Edits to a minibinder against a DUF4489 domain-containing protein

A tryptophan, followed closely by a tyrosine, marks one of the strands that make up the binding site on this target, a DUF4489 domain-containing protein from Bacillaceae. All structures and binding effects described here are computed, not measured.

Target sequence, possibly one domain of the protein: MQTIPFLNCGKVFKVNLPKKLMNNDPPINLAAVKVNPRNIEMPCVLFNYSQILEFEIFGLNPSLSIVYRLVRKSNHTGKIKVLEKWTYKASEIFPTVVQNIKSIEPLVLNFCDCLDDRSNKSFTYIVQIEEIIVNNATFNITNQEISAIVSCGESE

Starting binder: INVGRTPLAFPDGSLAHTITVEAENPTNFRVEVEEDGDTLTATAYFEVDGEPRALRFELTREPQ

Co-folded model of the target and the binder:
């Protein structure tokens, strides 16, 4: 069972995303993958998340801003560490009369997390959205996948 | 429906995106890409019924 490298497949949450999410609102969990690095010296984990993002314009001065973050949560203590954030922005910057325009895009987020003091504790990677601002447009997120590959790492 | 497609990615593959525009009969489609550290900016320029249009996309990575 414990061969290196090994793959963990995660879980996607079924959520309804709001048109507005601000920094004092709770972040929304999109997907999670559990990792148990048990008995691996200095493990490194390749995290991967992918989705399709649809953005459709139907008004004047349209815009979309989404802030994603990756957190690592200790399954033992519940402590959370934010590892990285990504911001996606889209807008129209010219004139004002709008025929409907649609953008359909794969979006991929990767992160390599090397754990030099995490020898036997399981944890969970969680992809979250912490901020959503949308004007005169709609968006949709589909086809989400999340996984982690665990291997032995080495120092720099 | 016409589709313009341009890939946009950080060199290390940490974030990847393809710009796709669906509009009724766009012409003169072109994309300008600018990379500035942890930000990629792409602007898709095109025309619909003779009117100039531009969509701007920004992808930013913030290491923690």
């Amino acid at each position: 069972m414990q061969t290196i490298p090994f793959l963990n497949c995660g879980k996607v949450f079924k959520v309804n995303l709001p048109k507005k999410l601000m920094n004092n609102d709770p972040p929304i969990n999109l997907a999670a993958v559990k990792v148990n690095p048990r008995n691996i010296e200095m493990p490194c984990v390749l995290f991967n998340y992918s989705q399709i993002l649809e953005f459709e314009i139907f008004g004047l001065n349209p815009s979309l801003s989404i802030v994603y973050r990756l957190v690592r949560k200790s399954n033992h203590t519940g402590k959370i560490k934010v590892l990285e954030k990504w911001t996606y922005k889209a807008s129209e910057i010219f004139p004002t009369v709008v025929q409907n325009i649609k953008s359909i895009e794969p979006l991929v987020l990767n992160f390599c997390d090397c754990l030099d003091d995490r020898s036997n504790k399981s944890f969970t990677y969680i992809v979250q959205i912490e901020e959503i601002i949308v004007n005169n447009a709609t968006f949709n997120i589909t086809n989400q996948e999340i996984s982690a590959i665990v291997s032995c790492g080495e120092s720099e | 429906i016409n589709v313009g497609r341009t890939p946009l990615a950080f060199p290390d593959g940490s974030l990847a995106h393809t710009i796709t525009v669906e509009a009724e009969n766009p012409t003169n489609f072109r994309v300008e890409v600018e990379e500035d550290g942890d930000t990629l900016t792409a602007t898709a320029y095109f025309e619909v019924d003779g009117e100039p249009r531009a969509l701007r996309f920004e992808l930013t990575r913030e290491p923690q």

Edits are always in the binder. It ends at position 64, so higher numbers belong to the target, and lower-numbered target residues are identified as such. In the starting model, binder strand 2 pairs with the target's backbone between K102 and V108, and strand 5 pairs with it between K85 and I93. The starting binder serves as the current lead, and edits carry forward only when a design replaces the lead.

For A23->I + F46->Y + E58->D, the predicted change in binding is negligible. On strand 2, I23 grazes Q99 as alanine did, and also I101. On strand 4, Y46 only brushes I101, against which phenylalanine packed. On strand 5, D58 keeps the backbone hydrogen bond to K89, which need not depend on side-chain length.

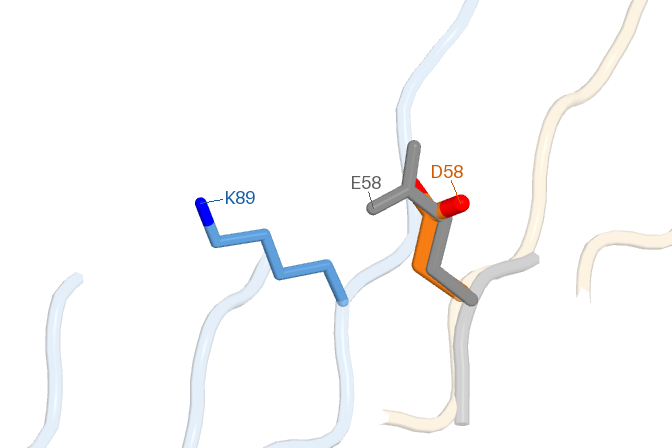
E58->D beside target K89, with the old side chain in gray, the new one in orange and the target in blue. In every panel, a dashed line is a polar contact in that particular model; the description keeps to bonds found in a majority of the models.

The R56->F variant's predicted binding parallels that of the current lead. Both residues bond to the S91 backbone and rest against I93, suggesting that an aromatic ring serves here about as well as the hydrocarbon stem of arginine.

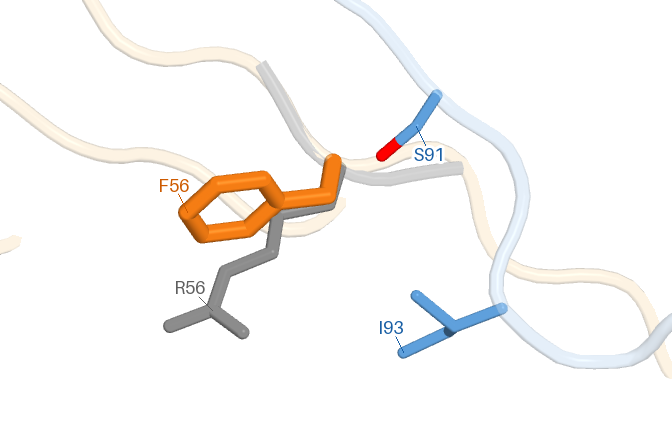
R56->F with target S91 and I93.

The modelled grip of the E24->S variant neither tightens nor loosens. The loop glutamate only skims Q99 and serine makes no lasting contact, so there is apparently little to lose.

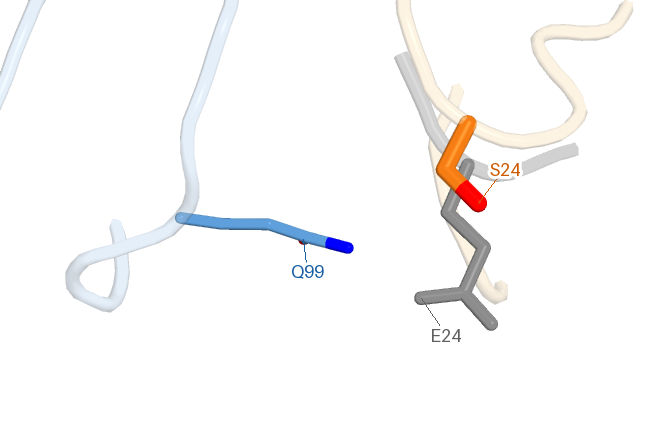
E24->S with target Q99.

Following R53->K, the complex is predicted to be about equally stable. This strand 5 residue gives up its salt bridge to E92, hydrogen-bonds to T96 and the V97 backbone instead, and stays against I101. The new bonds may offset the lost charge pair.

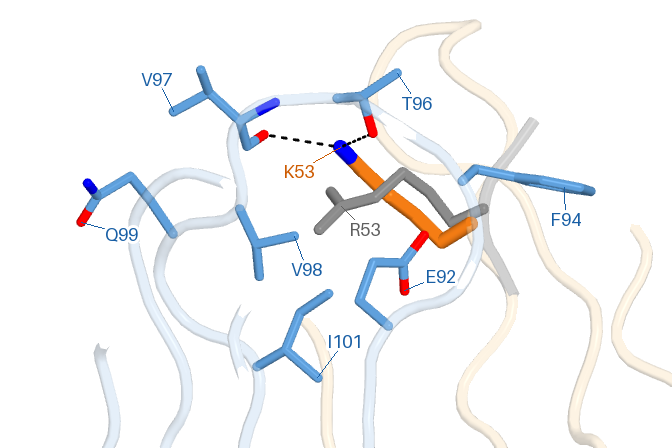
R53->K near target E92, T96, V97 and I101.

All told, the V48->Q variant is expected to bind much as the current lead does. The longer side chain on strand 4 settles against Q99, which valine hardly reaches, but the closer contact brings no evident benefit.

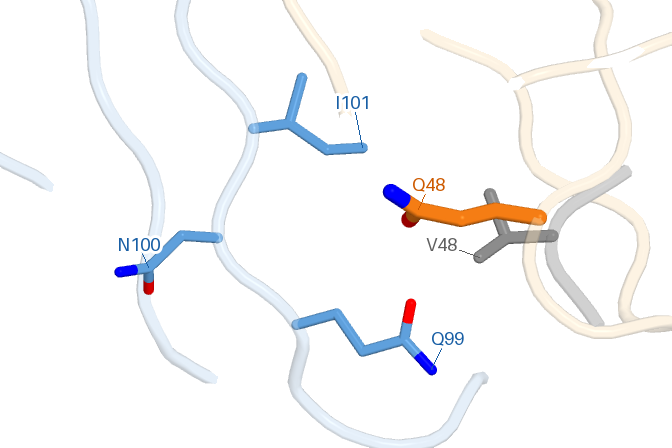
V48->Q with target Q99, N100 and I101.

Given L15->F + H17->L + V33->E, the model expects improved binding, and this design becomes the current lead. On strand 2, L15 lay against W86, L107 and L109, while H17 touched Y88 and hydrogen-bonded to E105. More nonpolar side chains could suit this largely hydrophobic patch, yet here F15 only grazes V108 and L17 only grazes P106. Position 33 stays off the target. Binder F57 and L59 gain packing on E105 and L107 respectively, but the contacts do not clearly explain the improvement, and no single edit can be credited.

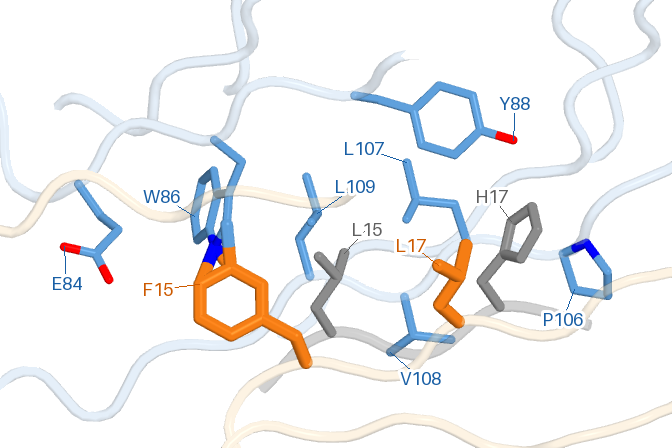
L15->F + H17->L near target W86, Y88, P106, L107, V108 and L109.

For V21->L, the computed change in binding is negligible. Valine on strand 2 lightly touches I101 and K102, and leucine only I101, so both appear peripheral.

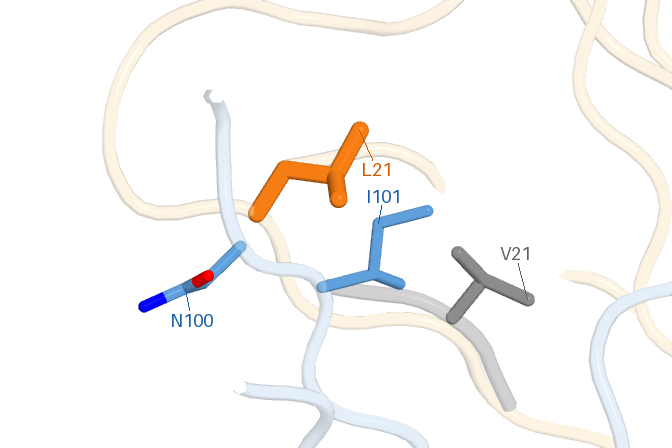
V21->L with target N100 and I101, the old binder laid onto the new pose.

The F15->H + L55->F + E58->P variant's predicted binding falls short of the current lead's. H15 packs against E105 and L107. On strand 5, binder F55 extends leucine's contact with E92 to the target's F55, I57 and I101, and P58 keeps a backbone bond to K89 while packing against it. The added contacts do not explain the decline. A more polar ring at 15, crowding at 55 or proline within a strand could each be responsible.

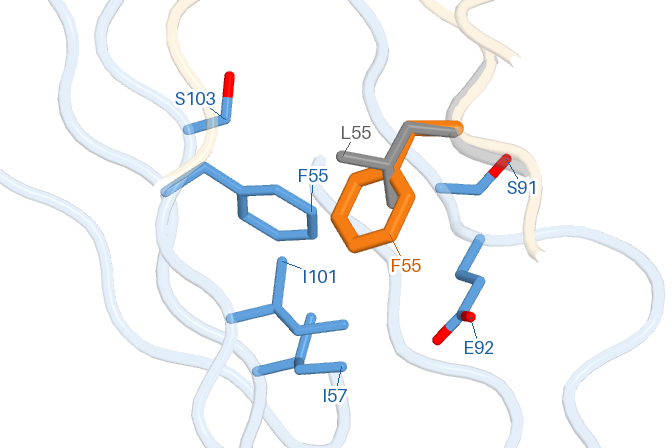
L55->F with target F55, I57, E92 and I101.

The predicted grip of the Q64->N variant is essentially unchanged. The terminal glutamine lies along V82, L83, E84 and K85, whereas the shorter asparagine just reaches E84. These end contacts seem to contribute little.

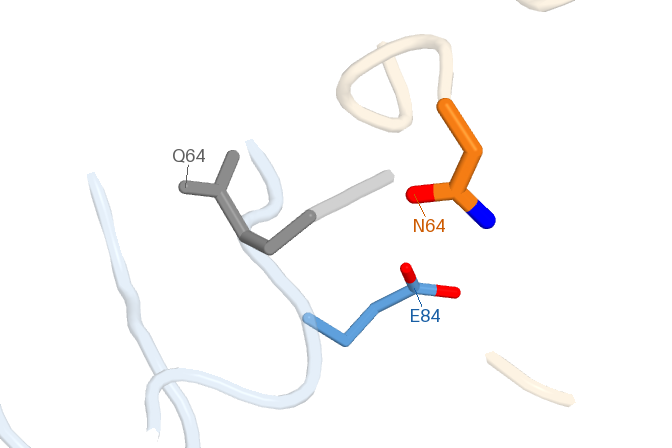
Q64->N with target E84, the old binder laid onto the new pose.

Following R53->Y, the modelled complex is about as stable as before. Tyrosine packs against E92 and I101 without a salt bridge, and binder A54 gains a backbone hydrogen bond to E92. As with lysine, the charge pair appears replaceable.

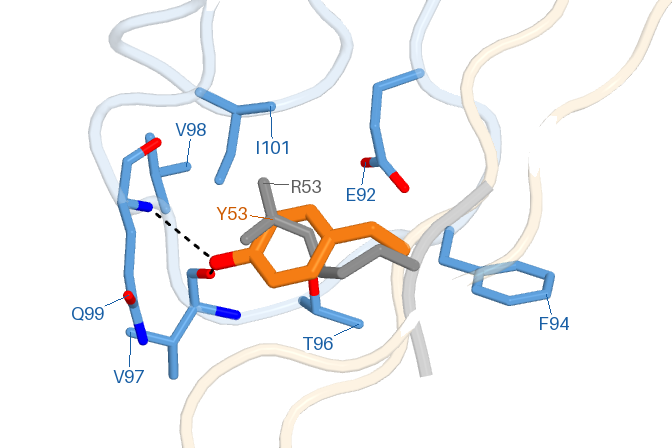
R53->Y near target E92, T96 and I101.

All told, the G4->Y variant is predicted to bind more strongly, and it becomes the current lead. Neither residue at this strand 1 position holds a contact with the target, so the effect is presumably indirect, perhaps a steadier fold once flexible glycine is replaced. Binder G13 and S14 gain backbone hydrogen bonds to N110 and W86 respectively, and F15 gains T87. In this model F15 also lies against W86, Y88, L107 and L109, and L17 against Y88, E105 and L107.

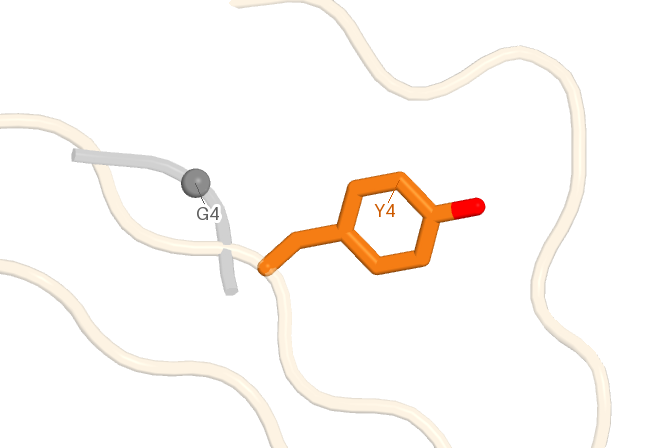
G4->Y, with no target residue close enough to be drawn.

Given F15->L + F46->V + Q64->N, the model expects diminished binding. L15 keeps W86, L107 and L109 but loses T87 and Y88, V46 no longer reaches I101, and N64 only skims L83. Since Q64->N alone was neutral in an earlier lead, the loss of one or both phenyl rings is the likelier cause.

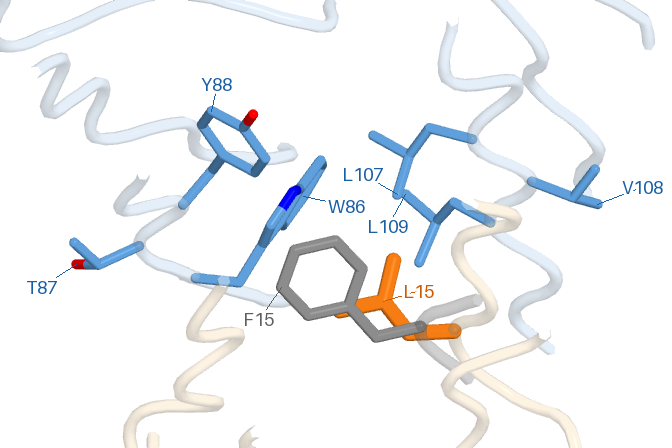
F15->L with target W86, T87, Y88, L107 and L109.

For I19->L + F46->A + L55->Y, the predicted change in binding is a large decrease. A46 loses I101, which Y55 now touches along with E92. Position 19 remains marginal, but its strand 2 neighbours T18 and T20 lose their backbone pairing with P106 and I104. Frayed pairing is a plausible cause, although the edit behind it is not isolated.

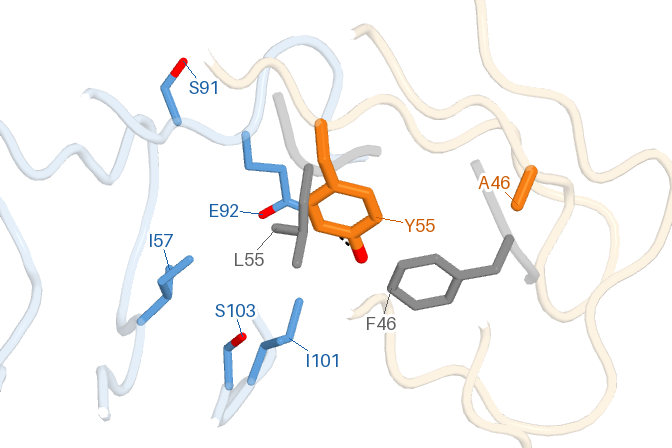
L55->Y + F46->A with target I57, E92 and I101.

The G13->Y + E51->D + F57->Y variant is predicted to underperform the current lead. In the loop, Y13 packs on E84 and L109 in place of glycine's backbone bond to N110. The shorter D51 loses V97. On strand 5, binder Y57 hydrogen-bonds to S103 and E105 but leaves Y88, and F15 also slips off T87 and Y88. The new polar bonds may not repay the lost packing.

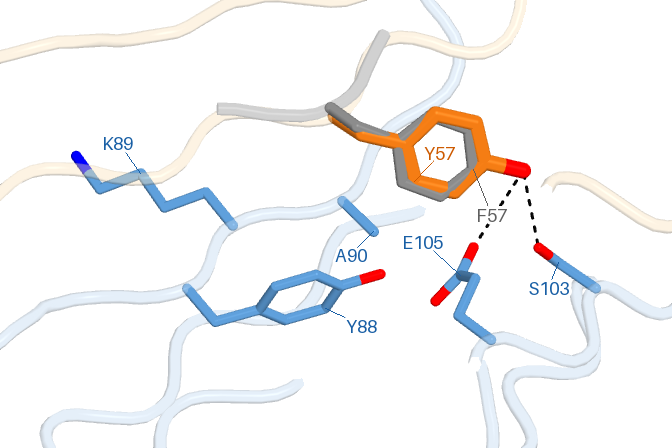
F57->Y with target Y88, A90, S103 and E105.

The modelled grip of the E22->D + R53->H + P63->V variant loosens. D22 loses the backbone pairing with K102, and H53 packs on T96 and I101 without the E92 salt bridge. V63, like proline, only brushes L83 and E84. Binder G13 and S14 also release N110. Because other replacements at 53 were tolerated, weakened pairing at both ends of strand 2 may matter more.

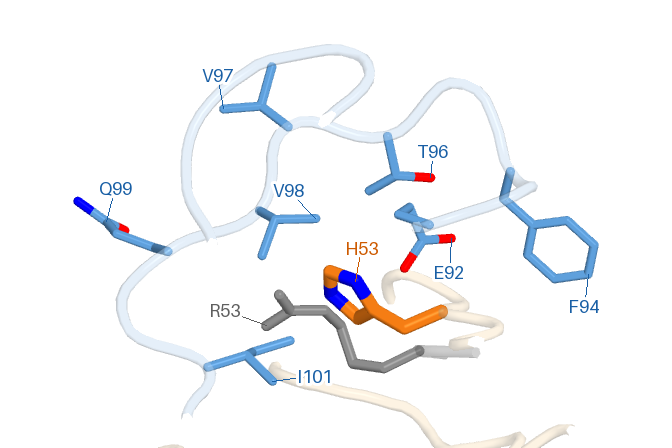
R53->H near target E92, T96 and I101.

Following T18->R + T60->N + P63->E, the complex is predicted to be less stable. R18 pairs with I104 where threonine paired with P106, and binder T20 and E22 lose their backbone partners, which suggests that strand 2 has shifted register. N60 keeps the backbone bond to T87, while E63 leaves the target. Threonine's preference for strands may help hold the original alignment.

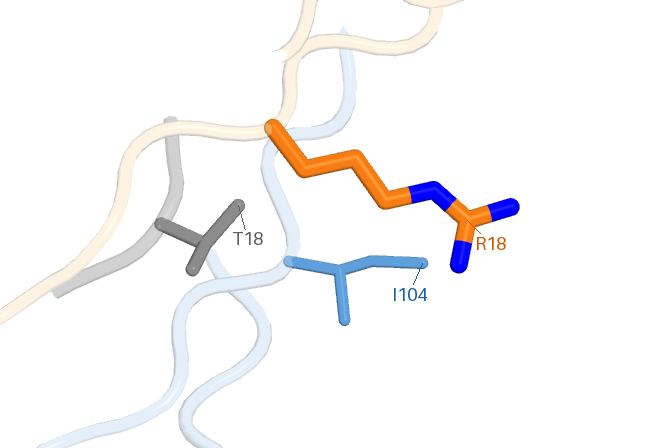
T18->R with target I104, the old binder laid onto the new pose.

All told, the F15->Y + E51->D + L55->S variant is expected to bind far more weakly. Y15 keeps W86, L107 and L109 and adds V108, but loses T87 and Y88, while binder L17 comes off E105 and L107. D51 again misses V97, and S55 exchanges packing on E92 for a hydrogen bond. Hydroxyl groups may be poor substitutes for nonpolar surface at 15 and 55, though neither edit is tested alone.

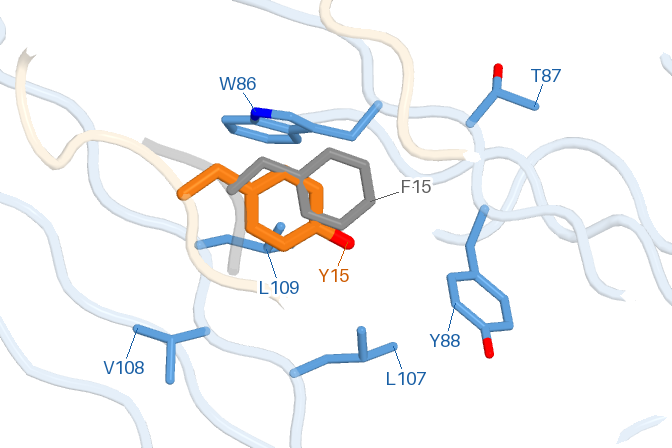
F15->Y with target W86, T87, Y88, L107, V108 and L109.

Given L8->A, the model expects diminished binding. Neither side chain on strand 1 holds a target contact, yet binder F15 loses W86 and T87, and S14 loses its bond to W86. Leucine probably supports this part of the interface from within the binder.

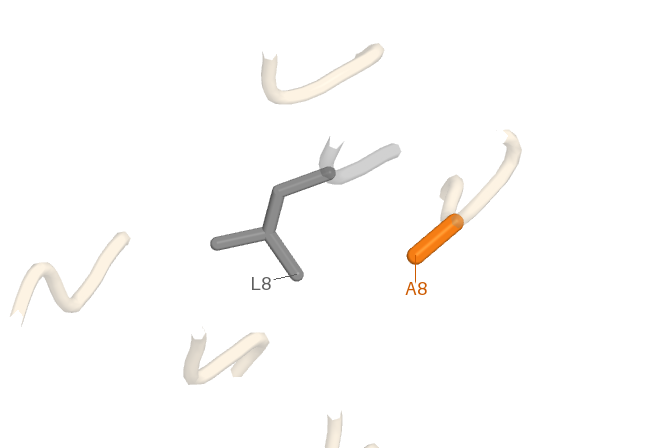
L8->A, the old binder laid onto the new pose, with no target residue close enough to be drawn.

For F15->H + P52->E + E58->D, the computed change in binding is a decrease. H15 leaves the patch around W86 and only grazes V108, and binder L17 loses Y88 and E105. On strand 5, E52 keeps proline's contact with F94 and D58 keeps the bond to K89, making the more polar histidine the main suspect.

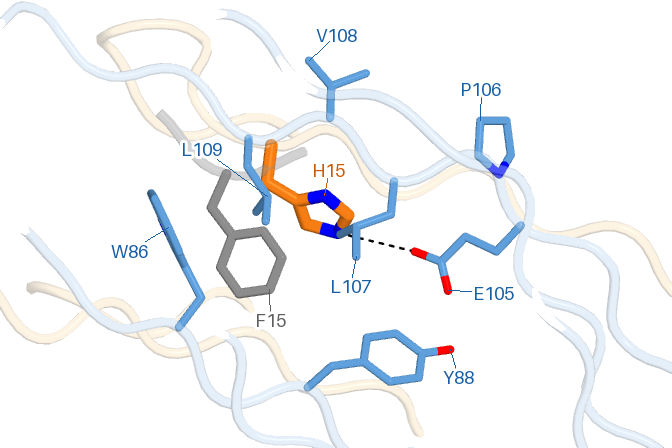
F15->H near target W86, Y88, L107, V108 and L109.

The best design overall carries G4->Y + L15->F + H17->L + V33->E. Its predicted binding is far better than that of the starting binder, and its interface is modelled with confidence.

Final binder: INVYRTPLAFPDGSFALTITVEAENPTNFRVEEEEDGDTLTATAYFEVDGEPRALRFELTREPQ

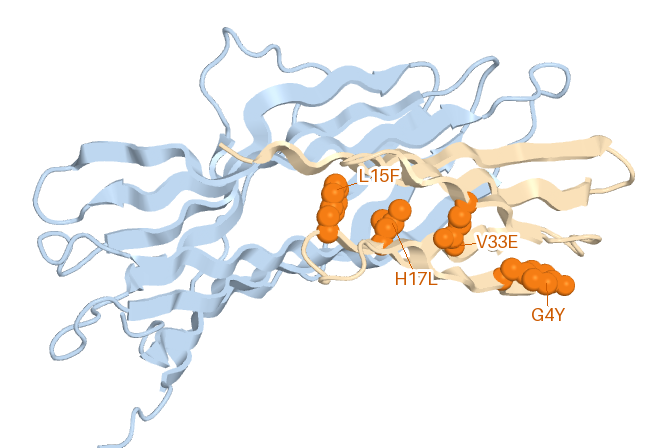
The final complex, with the target in pale blue, the binder in pale orange and side chains that differ from the start as orange spheres.

For this target, the predictions favor a binder that keeps both runs of backbone pairing in register: positions 14 to 22 along N110 to K102, and positions 54 to 62 along I93 to K85. Between them, they favor nonpolar side chains, with phenylalanine at 15 against W86, Y88, L107 and L109, leucine at 17 and phenylalanine at 57 against Y88, an aromatic ring at 46 near I101, and leucine at 55 against E92. G13, T18, E22 and E51 are also best retained. All of these preferences rest on combined edits and remain tentative. Single edits show that Y4 and L8 matter to predicted binding without touching the target, while positions 21, 24, 48, 53, 56 and 64 accept at least some substitutions. The predictions argue against polar rings at 15, small side chains at 8 or 46, and new contacts gained at the expense of strand pairing or packing around W86 and Y88.